# Substitutions in an antibody Fv against a putative Se/S carrier protein

The target was a putative Se/S carrier protein-like domain-containing protein from Bacillota: MNLDSYYVATFYSTNYALKCEKILKTKNLNIKLIPVPRQVSSNCGLAARFSPECLSIFLDLCKEGTIEVEGVYSVEKDGKSLTFTELDLT

The starting binder was an antibody Fv: VH: EVQLVESGGGLVQPGGSLRLSCAASGFPLSYKYIHWVRQAPGKGLEWVAEFLPKDGSIYYADSVKGRFTISADTSKNTAYLQMNSLRAEDTAVYYCARANLVITETQIRKRLAYWGQGTLVTVSS VL: DIQMTQSPSSLSASVGDRVTITCRASQSIDDALAWYQQKPGKAPKLLIYSADKLQSGVPSRFSGSRSGTDFTLTISSLQPEDFATYYCQQLFSLPSTFGQGTKVEIK

The two are predicted to dock like this:
């Protein structure tokens, strides 16, 4: 697994984050709730972190309305620096 | 679905006032950078203002500073551009746009990923 | 303020041509440059961000590059739907500024 890149999803509220976690447990996906990264402004303090292999499934769930997110960021690490790039959710 | 819809354009005399609306749907307005960009007929794009409703940070272009003010009503998920002391050179299609972010250790960089359809403001005698 | 000088102001081209449009920043803006396409009566559409990153849903014939303060948008093989006006925008510092635009017309 490439430890230098991953994805972070943010939520409108804690209830959305907890609902997402519940649904994702049934999908056996490697996705974990974390405190929202300090660099990212969000309406709630919880975010979901997941690896690149989960991205397409995660986005499909968003597109079909199964989970609702405030935003999704790709995270790249270069040395000690992190870059968060907001994905377009269309 | 993310959408932005501008409204409130029309014909106004020089020195008059007009308020534009930017109604957002598919996302909470308060957490996203909203930009106003205008385009005079047959001319290029001109950046007008940036607004983050969450913390109230606003930056205006010099051409409109002191005459235009931005506000939001979060209960209506709508941003407003109040335009006062209008001049002929303010004649343009006004767009609102939402930025998506690139966040580095030292900066928040933006790209205008979503645009409304625009609303026409004509300032003429 | 940072000035964006875009060239050419207009060009005529045929379907299948390789088209190159340039923007020069008056000072360093790192890679904080975006390219937009605009068709008559429509809102601008984002094509390229961070100088060379392709926006989701944009055809791969569009590409961007940077050399110092010089930025280039390239269309590798012009299509009929690519006849439009193109703008660069610096998003490095406020106030944000656009280039004056490049109109790409049918030859």
């Amino acid at each position: 697994m490439n430890l230098d890149s991953y994805y972070v999803a943010t939520f409108y509220s804690t209830n959305y984050a907890l609902k997402c976690e519940k649904i994702l447990k049934t999908k056996n996906l490697n996705i974990k709730l974390i405190p929202v990264p300090r660099q990212v402004s969000s309406n709630c303090g919880l975010a979901a972190r997941f690896s690149p292999e989960c991205l397409s499934i995660f986005l499909d769930l968003c597109k079909e309305g199964t989970i609702e997110v405030e935003g999704v960021y790709s995270v790249e690490k270069d040395g000690k620096s992190l870059t968060f790039t907001e994905l377009d959710l269309t | 679905e993310v959408q932005l819809v501008e409204s409130g354009g029309g014909l106004v005399q020089p020195g008059g006032s007009l308020r534009l609306s930017c109604a957002a749907s598919g996302f909470p307005l308060s957490y996203k950078y909203i930009h106003w960009v205008r385009q005079a007929p047959g001319k290029g794009l001109e950046w007008v203002a940036e607004f983050l409703p969450k913390d109230g940070s606003i930056y205006y272009a010099d051409s409109v500073k002191g005459r235009f003010t931005i506000s939001a009503d979060t209960s209506k998920n709508t941003a407003y551009l109040q335009m006062n002391s209008l001049r002929a050179e303010d004649t343009a299609v006004y767009y609102c746009a939402r930025a998506n972010l690139v966040i580095t250790e030292t900066q928040i960089r933006k790209r205008l990923a979503y645009w409304g359809q625009g609303t026409l403001v004509t300032v003429s005698s | 303020d940072i000035q964006m000088t875009q060239s050419p102001s207009s060009l005529s081209a045929s379907v299948g041509d390789r088209v190159t449009i340039t923007c020069r920043a008056s000072q360093s803006i790192d890679d904080a440059l975006a390219w937009y396409q605009q068709k008559p009566g429509k809102a601008p559409k984002l094509l390229i961000y961070s100088a060379d990153k392709l926006q989701s849903g944009v055809p791969s014939r569009f590409s961007g590059s940077r050399s110092g303060t010089d930025f280039t948008l390239t269309i590798s093989s012009l299509q009929p739907e690519d006849f439009a006006t193109y703008y660069c925008q610096q998003l490095f510092s406020l106030p944000s500024t656009f280039g004056q635009g490049t109109k790409v017309e049918i030859k």

Residues are numbered sequentially along each chain, not by an antibody scheme, and binder residues are labelled heavy or light. All structures and outcomes came from computational prediction, and no binding was measured.

The site centred on the target's last strand and the tail beyond it, S81 to T90. Heavy L101 and I103 of CDR-H3 paired backbone to backbone with target E86 and F84. Heavy K32 and R98 formed salt bridges with target E86, as did heavy R111 with target D88. To one side, CDR-H1 lay against target Y12 and the target loop from S41 to N43.

Each mutant was made from the current lead, initially the starting Fv, and compared with it.

## Heavy L101M

Heavy L101M came out behind in the prediction. Methionine kept leucine's backbone hydrogen bonds to target E86, while heavy Y31 gained packing against target Y12 and heavy E105 a salt bridge with target R38. These contacts did not explain the setback.

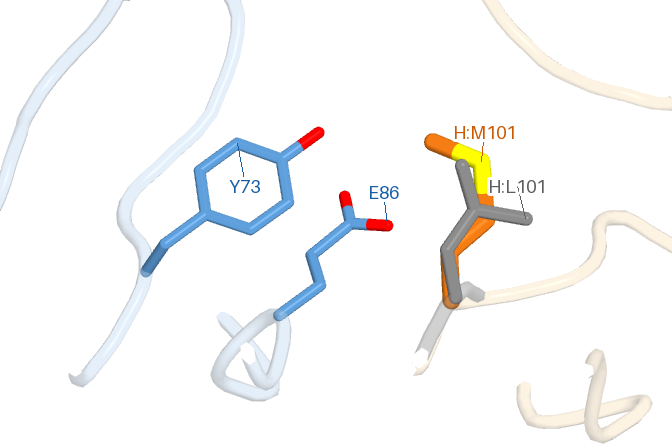
Heavy L101M, with the old side chain in gray, the new one in orange, and target Y73 and E86 in blue. In every panel, a dashed line is a polar contact in that particular model; the text counts only contacts that most of the models share.

## Heavy K54V

With heavy K54V, predicted binding was sharply reduced. This CDR-H2 lysine had only grazed target S41, yet the mutant could not be placed reliably on the target. Losing a positive charge near an acidic site may have mattered, but no dependable structure showed how.

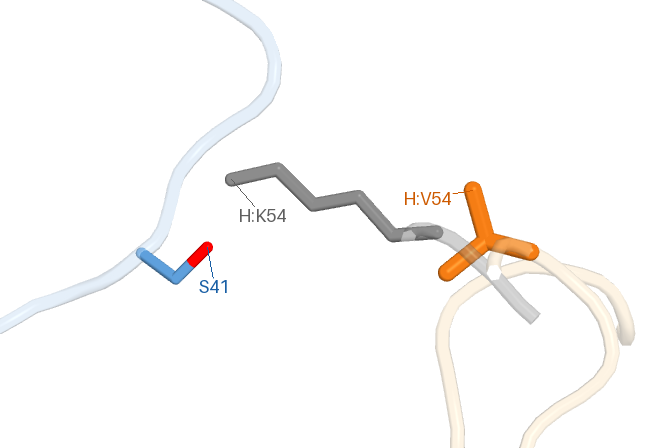
Heavy K54V beside target S41.

## Heavy P28A/I103V

Heavy P28A/I103V left predicted binding essentially unchanged and was not kept. In CDR-H1, alanine still rested against target Y12 and added a backbone hydrogen bond to it. In CDR-H3, valine kept the backbone pairing with target F84 and the packing against Q39, but no longer packed against V40 or F84. Heavy T104 gained contact with target T83, so gains and losses may have cancelled.

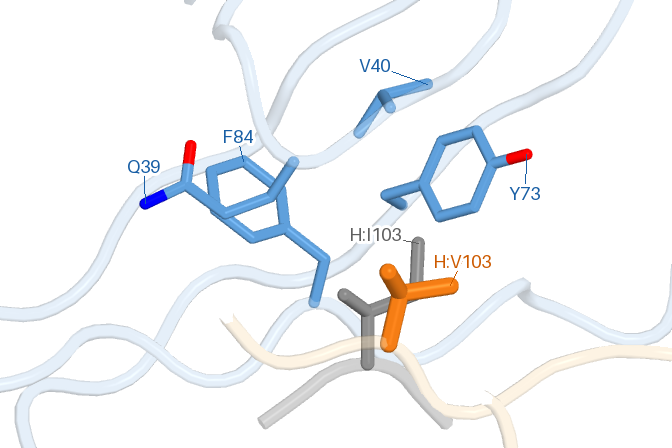
Heavy I103V among target Q39, V40, Y73 and F84.

## Heavy R109Q

Heavy R109Q came out far ahead in the prediction and became the current lead. Neither side chain at this CDR-H3 position made lasting contact with the target. Heavy Y31 gained packing against target Y12, but that had also happened with heavy L101M, so the contacts did not account for the gain. An indirect effect on loop conformation was one possibility.

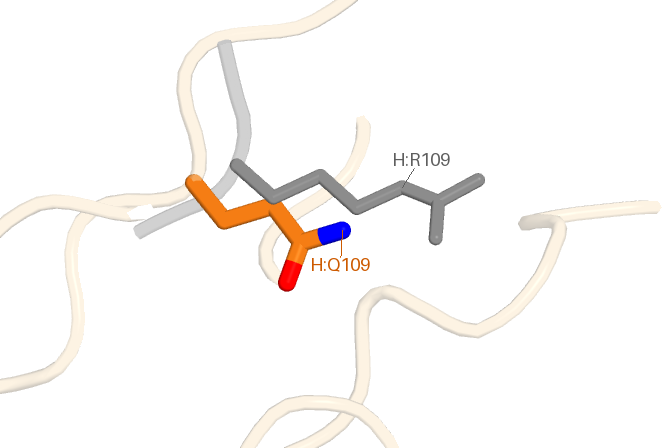
Heavy R109Q, with no target residue near enough to draw.

## Heavy S30A/light Y49F

The modelled interface improved with heavy S30A/light Y49F, and both substitutions were carried forward. Heavy position 30, in CDR-H1, had no stable target contact before or after. Light position 49, in the framework, packed against target T85 with either ring, so that contact did not need the hydroxyl. The contacts offered no clear cause, and neither substitution could be credited alone.

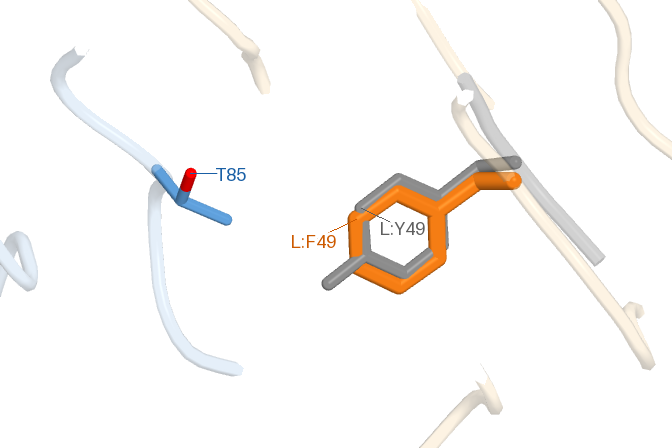
Light Y49F beside target T85.

## Heavy Y31K

Heavy Y31K was inferior by the score. The CDR-H1 tyrosine had lain against target Y12, whereas lysine packed against target N43 and hydrogen-bonded to it. An exposed polar contact must compete with water, and this one apparently could not replace the packing of aromatic rings.

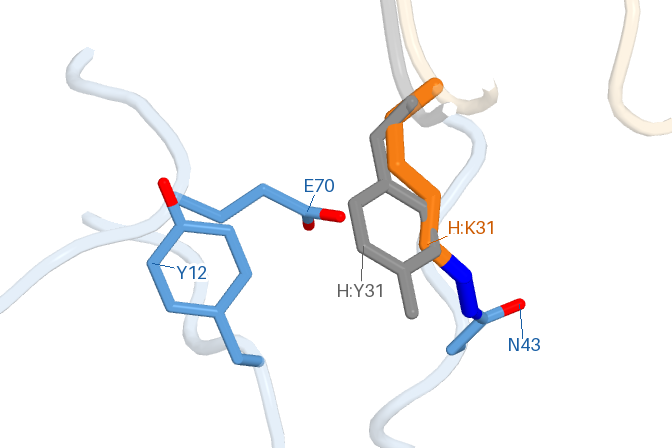
Heavy Y31K with target Y12, N43 and E70.

## Heavy K32P/N100A

The modelled interface deteriorated greatly with heavy K32P/N100A. In CDR-H1, proline gave up lysine's salt bridge with target E86 and hydrogen bond to the target E70 backbone. In CDR-H3, alanine still touched target E86 but lost asparagine's hydrogen bond to D88. Heavy R111 also lost its salt bridge with target D88. New contacts from heavy V2 to target T90 and heavy Y114 to target D88 evidently did not make up for the thinner polar network.

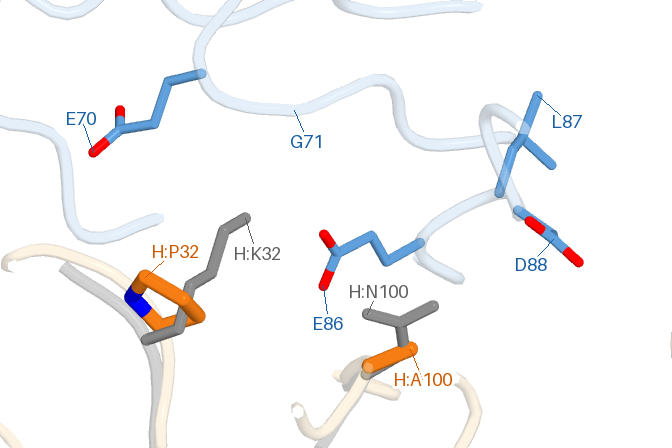
Heavy K32P/N100A with target E70, G71, E86, L87 and D88.

## Heavy A113I/Y114H

Heavy A113I/Y114H came out about level in the prediction, and the current lead stood. At the end of CDR-H3, isoleucine packed against target D88, which alanine had scarcely reached. Histidine exchanged tyrosine's hydrogen bond to the target L89 backbone for one to D88, and touched target T90. However, heavy N100, heavy R111 and light Q55 all lost polar contacts with target D88, suggesting that the aspartate had merely changed partners.

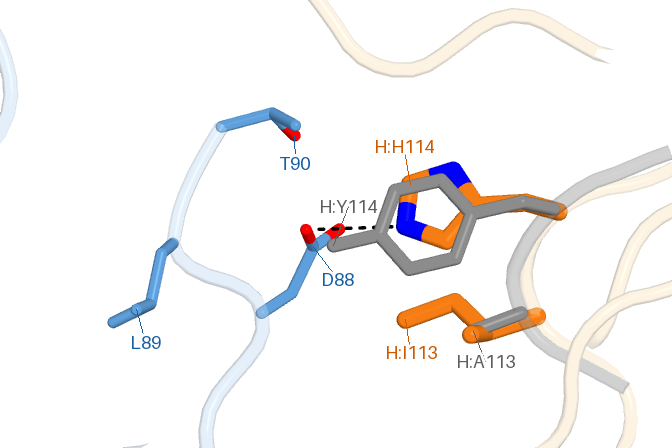
Heavy A113I/Y114H beside target D88, L89 and T90.

## Heavy E105L/R111K

Predicted binding fell steeply with heavy E105L/R111K, both in CDR-H3. Glutamate had formed a salt bridge with target R38, which leucine could not do. Arginine had bridged to target D88 and hydrogen-bonded to the E86 backbone, whereas lysine only brushed them. Lysine retained the charge but lacked the forked guanidinium group that can engage several acceptors at once. Either substitution, or both, could have caused the drop.

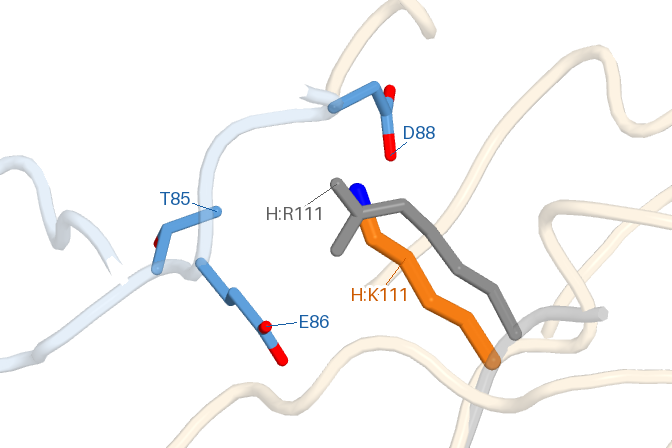
Heavy R111K near target T85, E86 and D88.

## Heavy P28R/Y114R

Heavy P28R/Y114R was superior by the score and became the current lead. Heavy R28 kept proline's packing against target Y12, adding a hydrogen bond to Y16 and a salt bridge with E68. Heavy R114 traded the bond to the target L89 backbone for packing and a salt bridge with target D88, which lost its polar links to heavy N100 and R111. Elsewhere, heavy Y31 and K54 engaged target E70. Added positive charge plausibly suited this acidic surface, although the arginines were not tested separately.

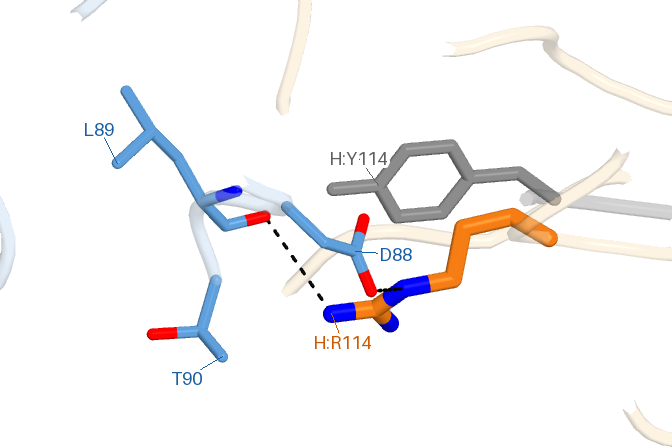
Heavy Y114R beside target D88, L89 and T90.

## Heavy R28S/E105R

Heavy R28S/E105R reduced predicted binding. Serine still touched target Y12 but no longer reached Y16 or E68. The charge reversal at heavy position 105 preserved packing against target S81 while removing the salt bridge with R38, which the new arginine may have repelled. Heavy Y31 and K54 also lost their contacts with target E70.

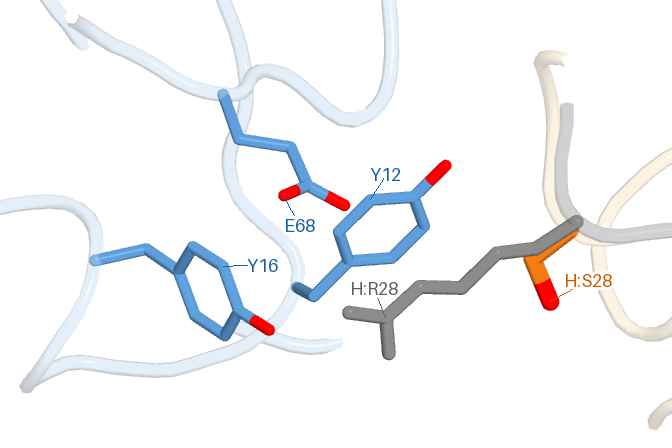
Heavy R28S with target Y12, Y16 and E68.

## Heavy R28K

Heavy R28K made no appreciable difference to predicted binding, and arginine was retained. Lysine packed against target Y12 but lacked the bonds to target Y16 and E68. Those bonds therefore seemed dispensable, at least while the position stayed positively charged.

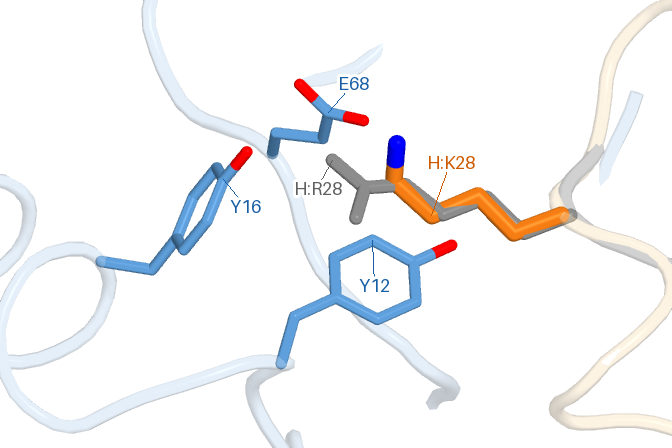
Heavy R28K with target Y12, Y16 and E68.

## Heavy I103P

Heavy I103P fell far behind in the prediction. Proline packed against target Q39, Y73 and F84, but isoleucine's contact with V40 and its backbone pairing with F84 disappeared. Proline has no amide hydrogen to donate and fits poorly in a paired strand. Valine had also lost the target V40 contact but kept the pairing, in a mutant that held level, which pointed to the backbone as the likelier cause.

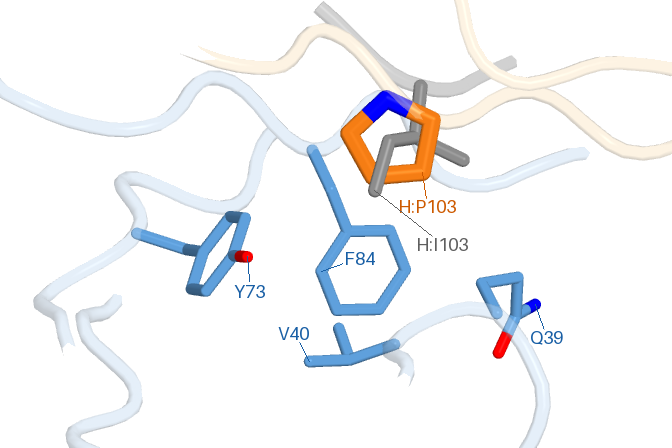
Heavy I103P among target Q39, V40, Y73 and F84.

## Heavy L101G/light F49Y

With heavy L101G/light F49Y, the modelled interface deteriorated. Glycine preserved the backbone bonds to target E86, and the restored tyrosine still met target T85, so the contacts gave no explanation. Glycine may have loosened CDR-H3, or the reversion may have undone an earlier gain.

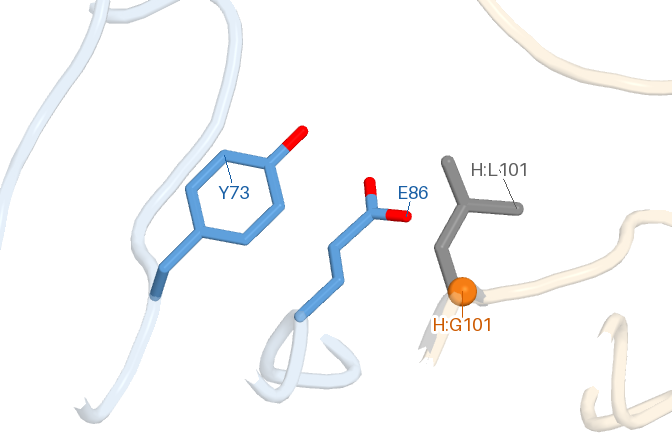
Heavy L101G near target Y73 and E86.

## Heavy T104H/R114N

Heavy T104H/R114N was far inferior by the score. In CDR-H3, threonine had hardly met the target, whereas histidine packed against target D78 and hydrogen-bonded to S81 and T83. Asparagine, however, offered target D88 only a hydrogen bond in place of arginine's packing and salt bridge. The bridges from heavy R98 to target D88 and heavy K54 to target E70 also vanished. Lost charge pairing may have outweighed the new contacts.

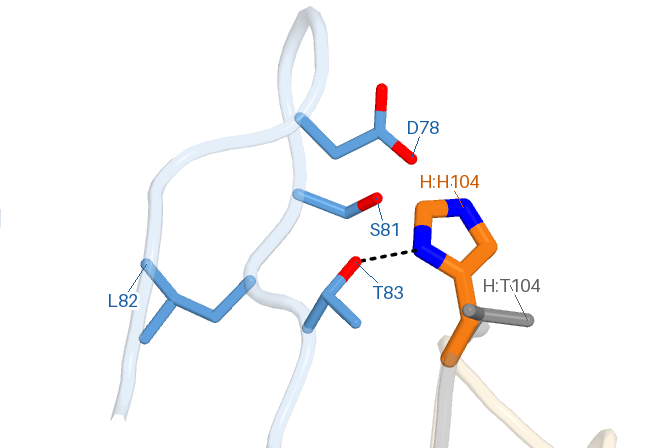
Heavy T104H with target D78, S81, L82 and T83.

## Heavy N100Y/A113Y

Predicted binding was about the same with heavy N100Y/A113Y, which was not adopted. Heavy Y100 kept asparagine's packing against target E86 and D88, adding contact with L87 and a hydrogen bond to D88. Heavy Y113 touched target D88, as alanine did in the current lead. Meanwhile heavy R98 shifted its salt bridge from target D88 to E86. The larger rings appeared to be accommodated by rearrangement, without net benefit.

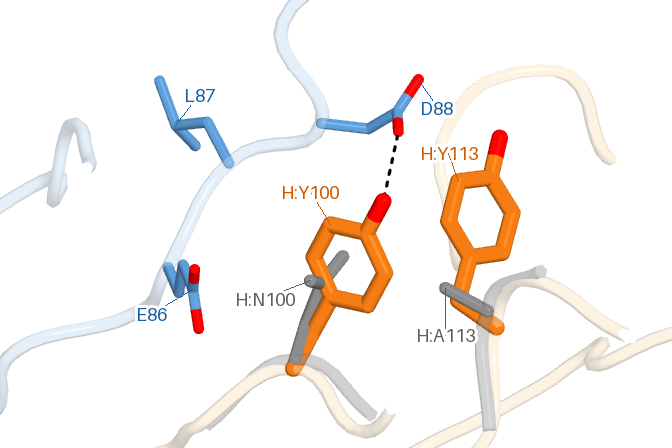
Heavy N100Y/A113Y beside target E86, L87 and D88.

## Heavy L101M/V102I

Heavy L101M/V102I came out behind in the prediction. The backbone bonds to target E86 persisted, and isoleucine, like valine, only skimmed target T83, F84 and T85. The contacts revealed no cause, though the result agreed with that of heavy L101M alone.

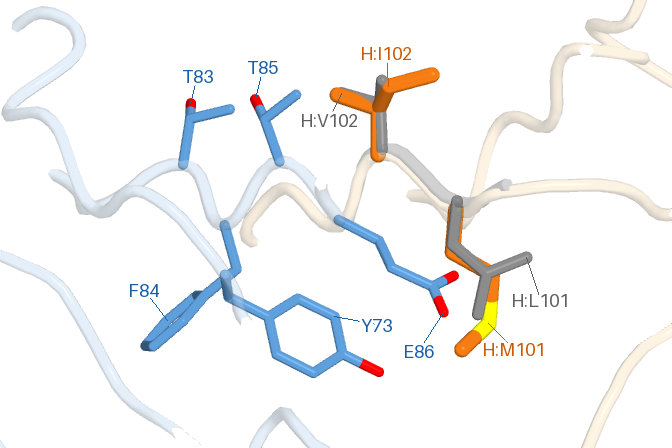
Heavy L101M/V102I with target Y73, T83, F84, T85 and E86.

## Heavy L101V

Heavy L101V was roughly equal by the score, and leucine stayed. Valine maintained the backbone bonds to target E86 and also packed against it. Taken with the methionine and glycine mutants, this hinted that a branched aliphatic side chain supported the paired segment better than a more flexible residue.

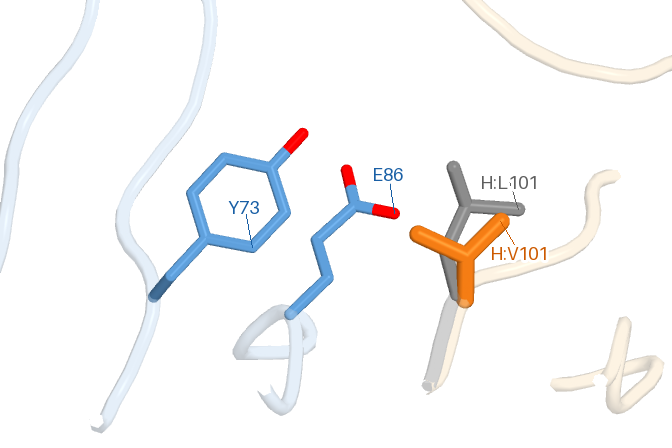
Heavy L101V near target Y73 and E86.

## Heavy P28R/S30A/R109Q/Y114R with light Y49F

The best design overall carried these five substitutions: VH: EVQLVESGGGLVQPGGSLRLSCAASGFRLAYKYIHWVRQAPGKGLEWVAEFLPKDGSIYYADSVKGRFTISADTSKNTAYLQMNSLRAEDTAVYYCARANLVITETQIQKRLARWGQGTLVTVSS VL: DIQMTQSPSSLSASVGDRVTITCRASQSIDDALAWYQQKPGKAPKLLIFSADKLQSGVPSRFSGSRSGTDFTLTISSLQPEDFATYYCQQLFSLPSTFGQGTKVEIK

It came out far ahead of the starting Fv in the prediction, and its interface was modelled with confidence.

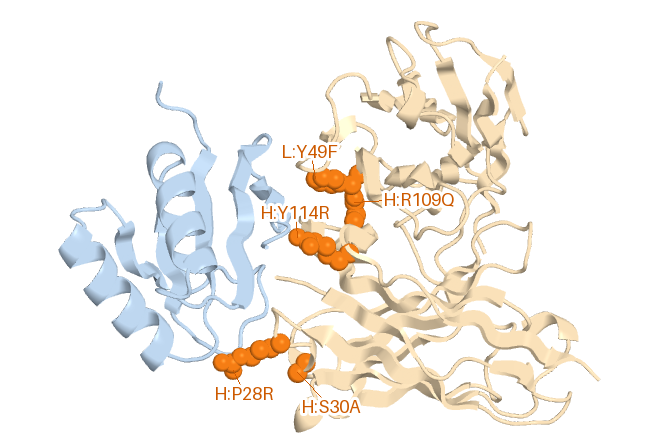
The final complex, with the target in pale blue, the binder in pale orange and the side chains that differ from the start as orange spheres.

## What the predictions favored

The predictions favored a CDR-H3 that paired with target F84 and E86 through the backbone of heavy positions 103 and 101. Branched aliphatic residues suited both: isoleucine or probably valine at 103, and leucine or valine at 101.

Around this pairing, they favored complementary charges. Heavy K32 met target E86, heavy K54 met target E70, and heavy R98 and R114 met target D88, while heavy E105 answered target R38. Heavy R111 held the target E86 backbone. Target Y12 was well served by tyrosine at heavy 31 and either arginine or lysine at heavy 28. Away from direct contact, glutamine was strongly preferred to arginine at heavy 109, so positive charge did not help everywhere. Heavy A30 and light F49 were favored as a pair.

The clearest things to avoid were proline at heavy 103, valine at heavy 54, methionine at heavy 101 and lysine at heavy 31. Double mutants that removed the salt bridges of heavy 32, 105 or 114 also fared poorly. Extra bulk around target D88 brought no predicted gain, and keeping the backbone pairing and charge partners appeared to matter more than adding contacts.